Researcher: The target is a DsrE/DsrF-like family protein from Psittacicella.

Target sequence: MKLFIFRHSALSFQIQENLLRLEVYIQSLIASGQEPKEKVLVFVENLALPLVINQNVLEFSHQVRLVALKFQELIRKYNIEMICCSRSLLEWGYATEWVVLPEDKIGVHDLFNSEKYNIEQIFV

Starting binder: SEEKEELLEMLKELLVVFKERLQALMEEAAAGGGVSPEIEQTIKEIDTILDKISEVREELEQQ

The two are predicted to dock like this:
Amino acid sequence: MKLFIFRHSALSFQIQENLLRLEVYIQSLIASGQEPKEKVLVFVENLALPLVINQNVLEFSHQVRLVALKFQELIRKYNIEMICCSRSLLEWGYATEWVVLPEDKIGVHDLFNSEKYNIEQIFV
Amino acid sequence: SEEKEELLEMLKELLVVFKERLQALMEEAAAGGGVSPEIEQTIKEIDTILDKISEVREELEQQ
Repeated sequence: MKLFIFRHSALSFQIQENLLRLEVYIQSLIASGQEPKEKVLVFVENLALPLVINQNVLEFSHQVRLVALKFQELIRKYNIEMICCSRSLLEWGYATEWVVLPEDKIGVHDLFNSEKYNIEQIFV
Repeated sequence: SEEKEELLEMLKELLVVFKERLQALMEEAAAGGGVSPEIEQTIKEIDTILDKISEVREELEQQ
């Protein structure tokens, strides 16, 4: 699997670049007849937390909202496994109930040592 | 270094060009033009540009 870590602001170039890398990787998997859900893991932390917040619960700037909705639609469309950092939620004051993920997808902190996911490459 | 900062900006501009090319190719495919070899080539070029951007940015941060 490839791990895509989103930790920069939704308005940053780093987020735009990482999102593009995710999108083109998904397209390459589809073109080769592979299932994106079996090859992609996403982790969200720090300044990228708005990407996983229910946009009907909290109101962000128009640009942040557009990025978050595009991101969430991409994850949902291809059934991508996504995990949210629980420490980041506490540090930034977001309630776990506002996250668009089930509770068992919140709190996995050390993905690099997880044999379950078999991580071969990491993008930040 | 100023040279690496200029390279980074040039790579970002180039990335926009290839992203727009990929979008156009994908729209053509969806409209019934079929999946073309240029799509895979454009994806590889985008990945190469992204790898170069990451490399240059890391070098700038170490300075």

Modeller: All structures and binding outcomes here are computed predictions, not measurements.

Researcher: Up, down, or flat: binding after Lys19Glu + Leu22Phe + Ile46Lys + Leu50Asn in the binder?

Modeller: Down, as predicted. Binder Ile46 and Leu50 cover target Glu17, Leu20, Arg21 and Val24, and the variant has no reliable placement. Polar replacements may suit that patch poorly, but no single mutation can be blamed.

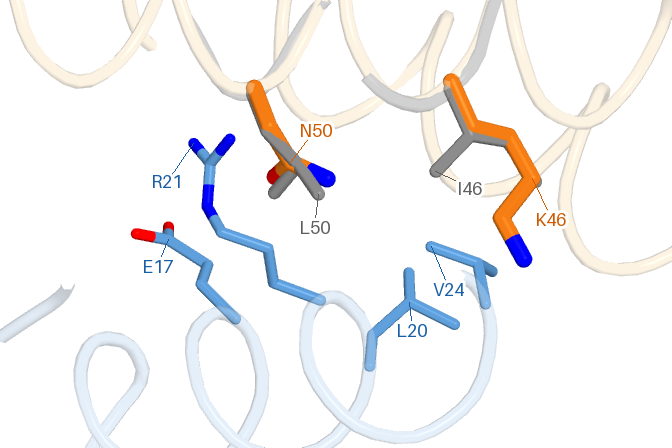
Leu50Asn and Ile46Lys overlaid on the starting pose, with old side chains gray, new ones orange, and target Glu17, Leu20, Arg21 and Val24 blue. Throughout, dashed lines are the polar contacts of just the one model drawn; a bond that most other predictions lack is treated as absent in the text.

Researcher: Does Ile43Tyr make this a better or a worse binder?

Modeller: A worse one, in the prediction. Ile43 rests against target Val24, Gln27 and Ser28. With tyrosine the docking becomes uncertain, perhaps because the ring is too large.

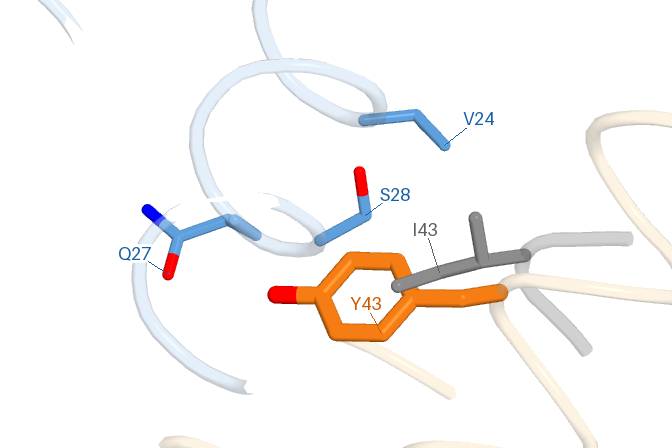
Ile43Tyr beside target Val24, Gln27 and Ser28.

Researcher: True or false: Glu9Ala + Ile43Ala would favor binding.

Modeller: True, predicted binding improves, and this becomes the baseline. Ala43 only grazes target Val24 and Ser28, but binder Leu22, Met26 and Ile39 now pack against target Val24, Gln27 and Ala31, respectively. Binder Lys19 also escapes the like charge of target Lys70. Position 9 makes no steady contact either way, so the smaller residue at 43 may let the helices settle closer, though its effect isn't isolated.

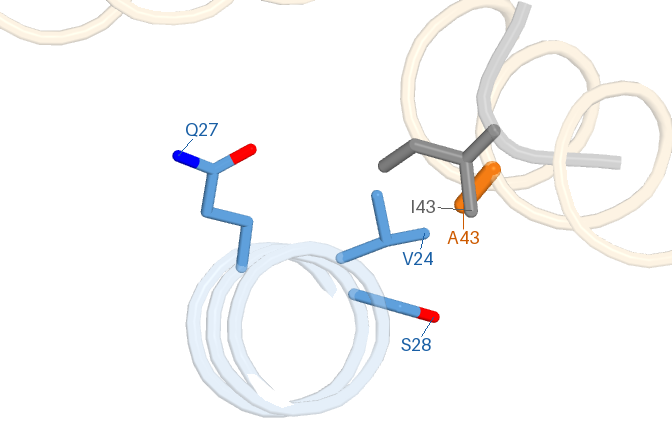
Ile43Ala beside target Val24, Gln27 and Ser28.

Researcher: Would you expect Ala43Ile + Asp47Gly to bind less well than the baseline?

Modeller: Yes, weaker binding is expected. Binder Asp47 loses its salt bridge to target Arg21, and no clear binding mode emerges. Restored bulk at 43 or a helix-loosening glycine could be responsible.

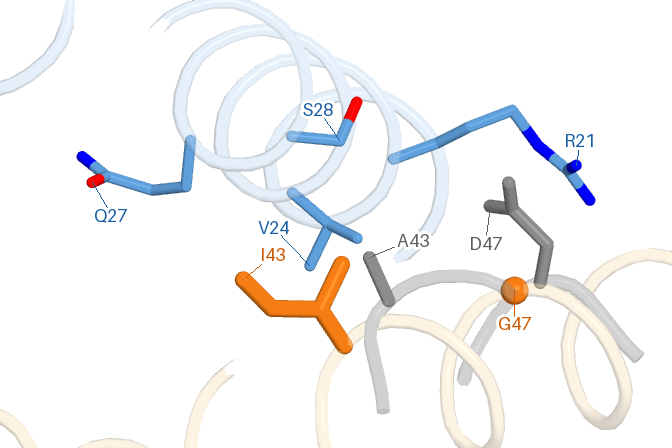
Ala43Ile and Asp47Gly near target Arg21, Val24, Gln27 and Ser28.

Researcher: Would Leu50Trp + Arg57Trp be worth keeping?

Modeller: No, predicted binding declines sharply. Leu50 lies against target Glu17, Leu20 and Arg21, while binder Arg57 touches target Phe13 and pairs with Glu17. The variant's position is unresolved, but the tryptophans remove that charge pair and may crowd the site.

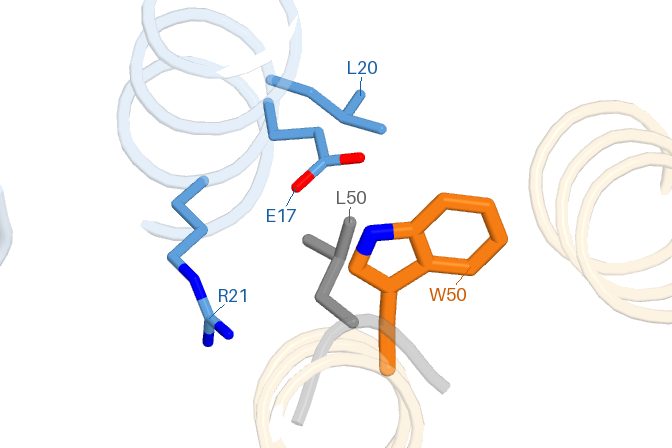
Leu50Trp overlaid on the baseline pose near target Glu17, Leu20 and Arg21.

Researcher: Up, down, or flat after Leu15Glu + Leu50Phe?

Modeller: Far down in predicted binding. Both leucines contact target Leu20, and the variant finds no dependable fit. A charge beside that hydrophobic residue and a rigid ring could each be costly.

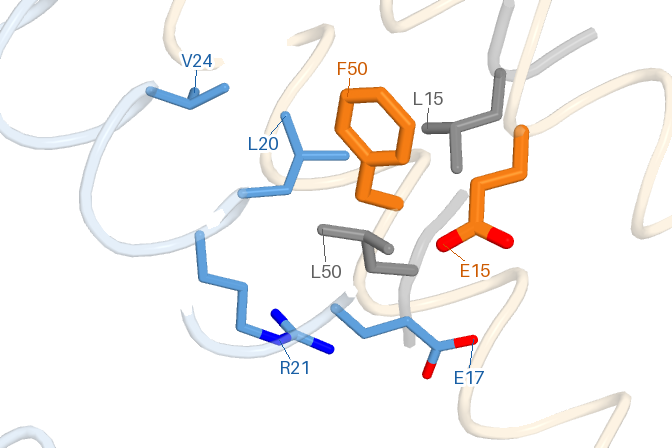
Leu50Phe and Leu15Glu overlaid on the baseline pose near target Glu17, Leu20, Arg21 and Val24.

Researcher: Better or worse with Asp47Leu?

Modeller: A better predicted binder, and the new baseline. Position 47 trades its salt bridge for packing against target Arg21 and Val24, and binder Ala43 settles onto target Ser28. Arginine has a long hydrocarbon stem, and nonpolar contact here seems worth more than pairing with its charge.

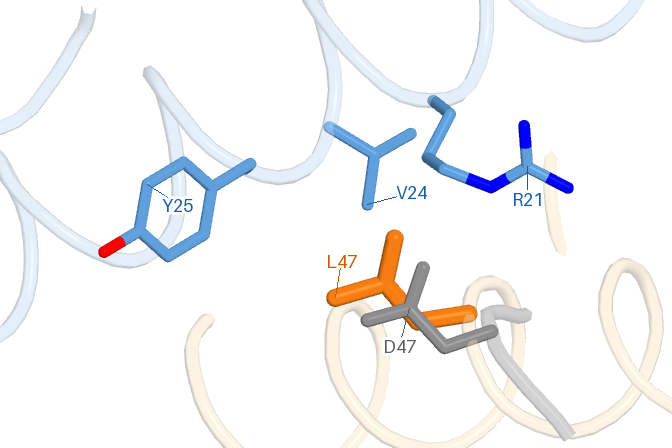
Asp47Leu beside target Arg21, Val24 and Tyr25.

Researcher: True or false: Ile46Leu + Leu50Glu would favor binding.

Modeller: False; it is predicted to disfavor binding strongly. Ile46 sits on target Val24, and binder Leu50 adjoins target Glu17. Glutamate could repel that acid while sacrificing hydrophobic contact, though the variant's geometry is uncertain.

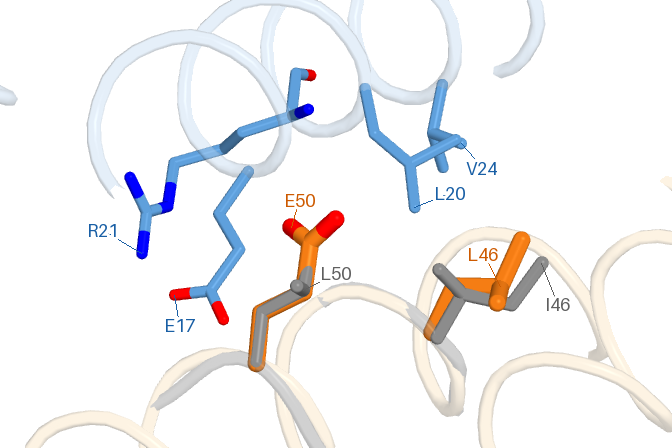
Leu50Glu and Ile46Leu overlaid on the baseline pose near target Glu17, Leu20, Arg21 and Val24.

Researcher: Would you anticipate weaker binding from Leu15Ile + Val35Leu + Ile46Thr + Leu50Met?

Modeller: Yes, much weaker binding is expected. This step alters residues touching target Leu20, Ala31, Val24 and Arg21, and leaves no convincing complex. Most of the swaps stay hydrophobic, so shape may matter too, but their effects can't be separated.

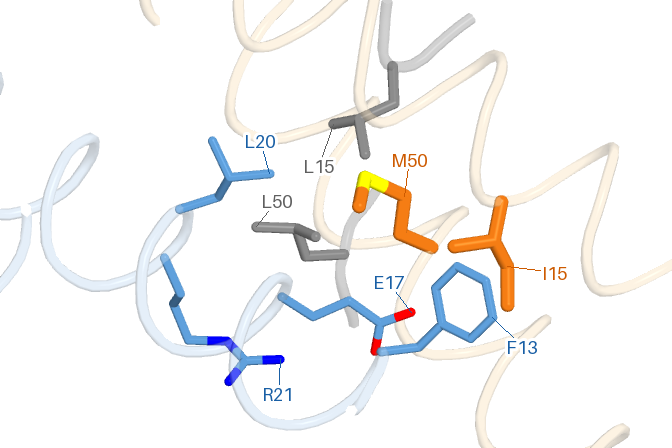
Leu50Met and Leu15Ile near target Phe13, Glu17, Leu20 and Arg21.

Researcher: Is Ser36Arg worth adopting?

Modeller: Yes, modelled binding improves, so it joins the baseline. Serine has no steady contact, whereas arginine reaches target Ala31, which binder Val35 stops touching. The longer side chain may cover this edge better.

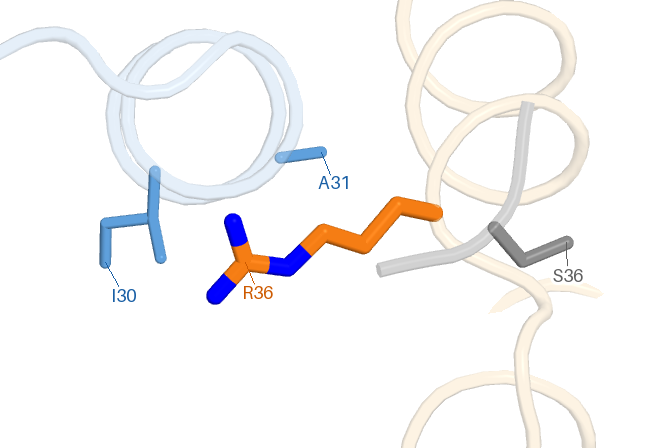
Ser36Arg beside target Ile30 and Ala31.

Researcher: Up, down, or flat with Leu22Gly + Leu47Lys?

Modeller: Steeply down, by prediction. Both leucines touch target Val24, with binder Leu47 also against target Arg21 and Tyr25. The variant can't be placed reliably. Glycine removes a packing side chain, and lysine may repel Arg21.

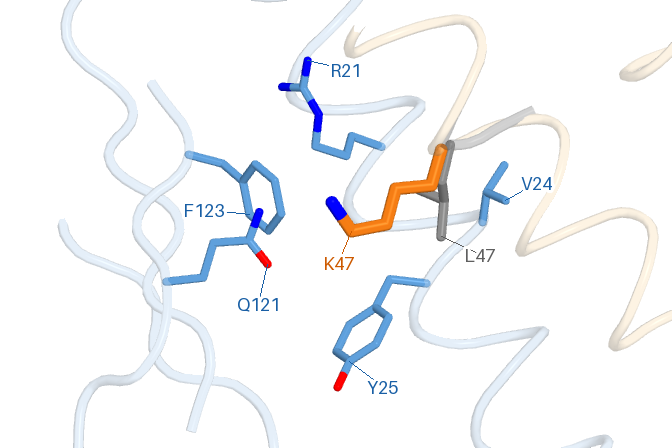
Leu47Lys overlaid on the baseline pose near target Arg21, Val24 and Tyr25.

Researcher: Does Arg36Leu + Leu47Lys + Leu50Met + Asp51Tyr give a better or a worse binder?

Modeller: A far worse one, as modelled. Three packing residues change, and binder Asp51 gives up its salt bridge to target Arg21. Without a trustworthy arrangement, the main cause remains open.

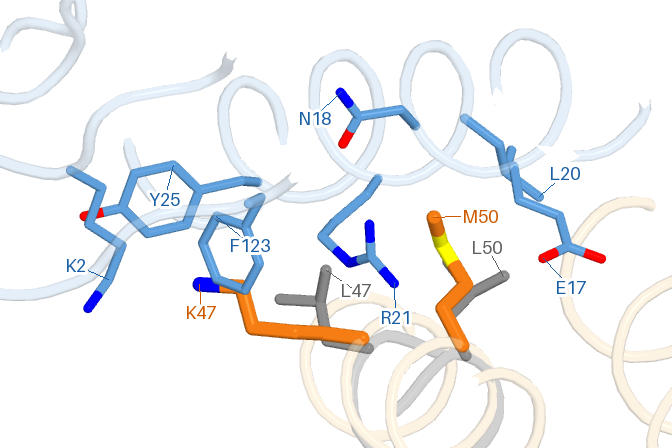
Leu47Lys and Leu50Met overlaid on the baseline pose near target Glu17, Leu20, Arg21 and Tyr25.

Researcher: True or false: Glu40Gln + Leu50Gln would favor binding.

Modeller: False; computed binding falls greatly. Glu40 only brushes target Ser28, Ala31 and Ser32, so losing the well-packed binder Leu50 is the likelier cause, although the new contacts are unclear.

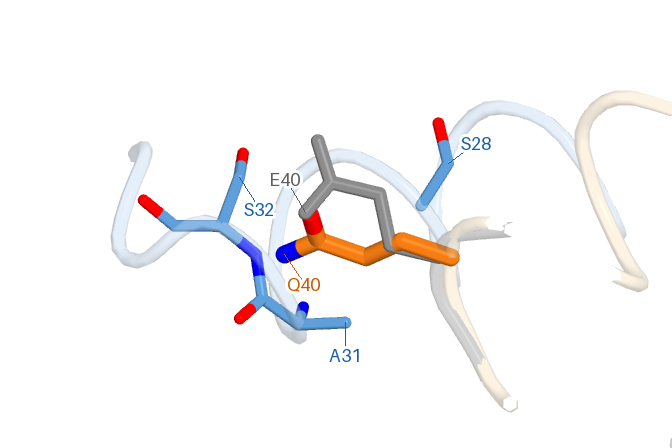
Glu40Gln overlaid on the baseline pose near target Ser28, Ala31 and Ser32.

Researcher: Should Leu47Trp bind less well than the baseline?

Modeller: Yes, weaker binding is predicted. Tryptophan keeps target Arg21 and Tyr25 and reaches Lys2 and Phe123, but leaves Val24. Binder Ile46 gains target Leu20, while binder Ser54 loses a hydrogen bond to target Arg21. The added reach apparently doesn't repay those losses.

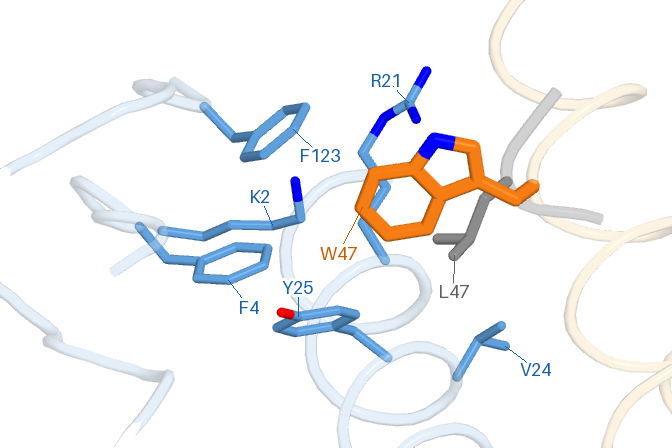
Leu47Trp among target Lys2, Arg21, Val24, Tyr25 and Phe123.

Researcher: Would Lys12Tyr + Lys19Thr be worth keeping?

Modeller: Yes, predicted binding improves, and both enter the baseline. Lys12 has no steady partner, but tyrosine packs against target Glu17 and hydrogen-bonds to it, while binder Leu50 loses that contact. Position 19 touches target Leu20 before and after. The tyrosine plausibly helps, but this step doesn't isolate it.

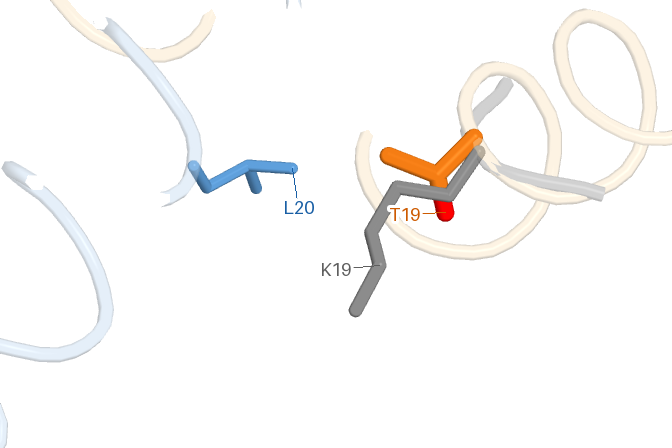
Lys19Thr beside target Leu20.

Researcher: Up, down, or flat after Leu15Tyr + Arg36His?

Modeller: Far down, in the prediction. In the baseline, Leu15 meets target Leu20, and binder Arg36 now hydrogen-bonds to the backbone of target Ile30. The variant docks ambiguously; tyrosine may be too bulky and histidine too short.

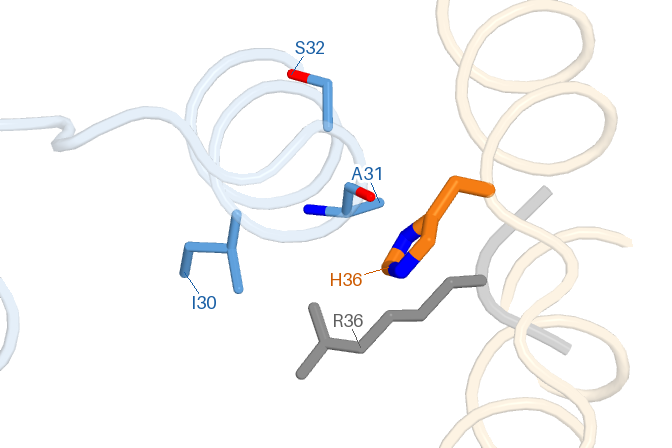
Arg36His beside target Ile30, Ala31 and Ser32.

Researcher: Better or worse with Leu15Phe alone?

Modeller: Much worse, as computed. Leucine's contact with target Leu20 gives way to an ill-defined complex. Phenylalanine is also hydrophobic, which suggests that this site selects for size and shape.

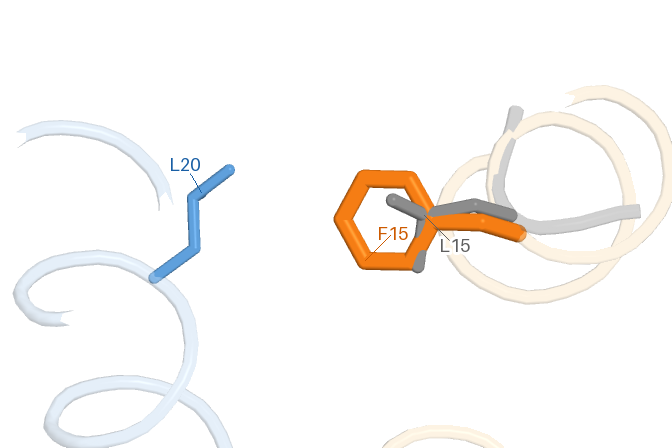
Leu15Phe beside target Leu20.

Researcher: True or false: Glu40Arg would favor binding.

Modeller: False; predicted binding is far weaker. Glutamate rests against target Ser32, and arginine hydrogen-bonds to it. These contacts don't explain the drop.

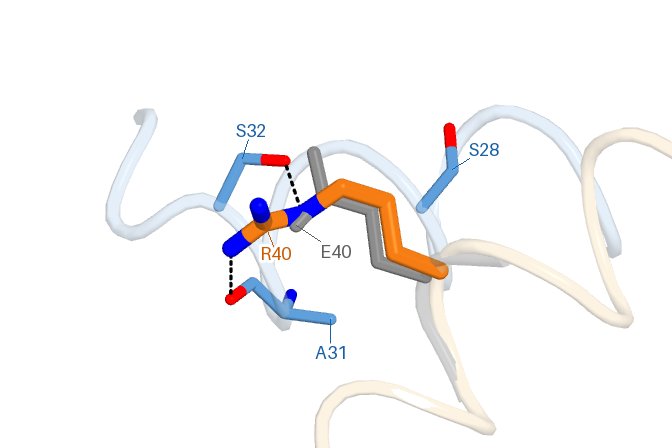
Glu40Arg beside target Ser28, Ala31 and Ser32.

Researcher: Would you expect weaker binding from Gln23Ser + Glu40Ile + Lys44Ser + Lys52Gln?

Modeller: No, better binding is expected, and all four are kept. Ile40 packs against target Ala31 as well as Ser32, while the other three positions make no steady contact before or after. Binder Arg36 and Leu50 regain target Ala31 and Glu17, respectively, though binder Ser54 loses its hydrogen bond to target Arg21. Nonpolar cover for Ala31 may explain the gain, but no mutation is tested alone.

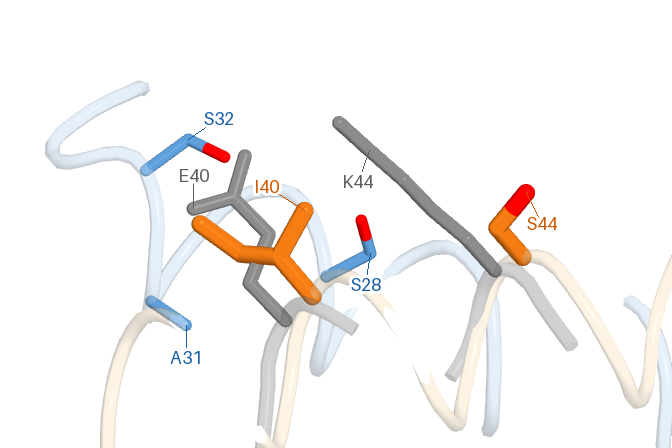
Glu40Ile and Lys44Ser near target Ser28, Ala31 and Ser32.

Researcher: Which design is best overall?

Modeller: That last one, predicted to bind far better than the start. It carries Glu9Ala + Lys12Tyr + Lys19Thr + Gln23Ser + Ser36Arg + Glu40Ile + Ile43Ala + Lys44Ser + Asp47Leu + Lys52Gln.

Final binder: SEEKEELLAMLYELLVVFTERLSALMEEAAAGGGVRPEIIQTASEILTILDQISEVREELEQQ

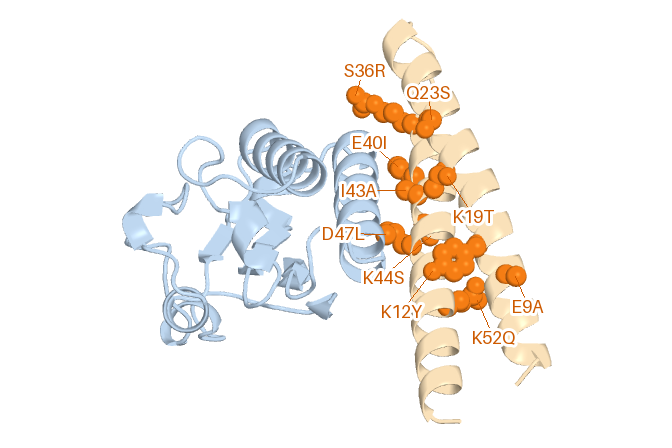
The final complex, with the target pale blue, the binder pale orange, and side chains that differ from the start as orange spheres.

Researcher: What does this target want from a binder?

Modeller: The predictions favor two helices laying mostly aliphatic side chains along the target's helical surface. Binder Leu15, Leu22, Ile46, Leu47 and Leu50 form the core over target Leu20, Arg21, Val24 and Tyr25, with binder Thr19 alongside. A small residue at binder position 43 suits target Ser28. Farther along, binder Met26 meets target Gln27, while the binder's long Arg36 and nonpolar Ile39 and Ile40 surround target Ala31. At the other end, target Glu17 takes a hydrogen bond from binder Tyr12 and a salt bridge from binder Arg57, which also covers target Phe13.

In the binder, the predictions disfavor aromatic rings at 15, 43 and 47, and arginine at 40. Charges or glycine in the core and every replacement tried for Leu50 also fare poorly, though always alongside other mutations.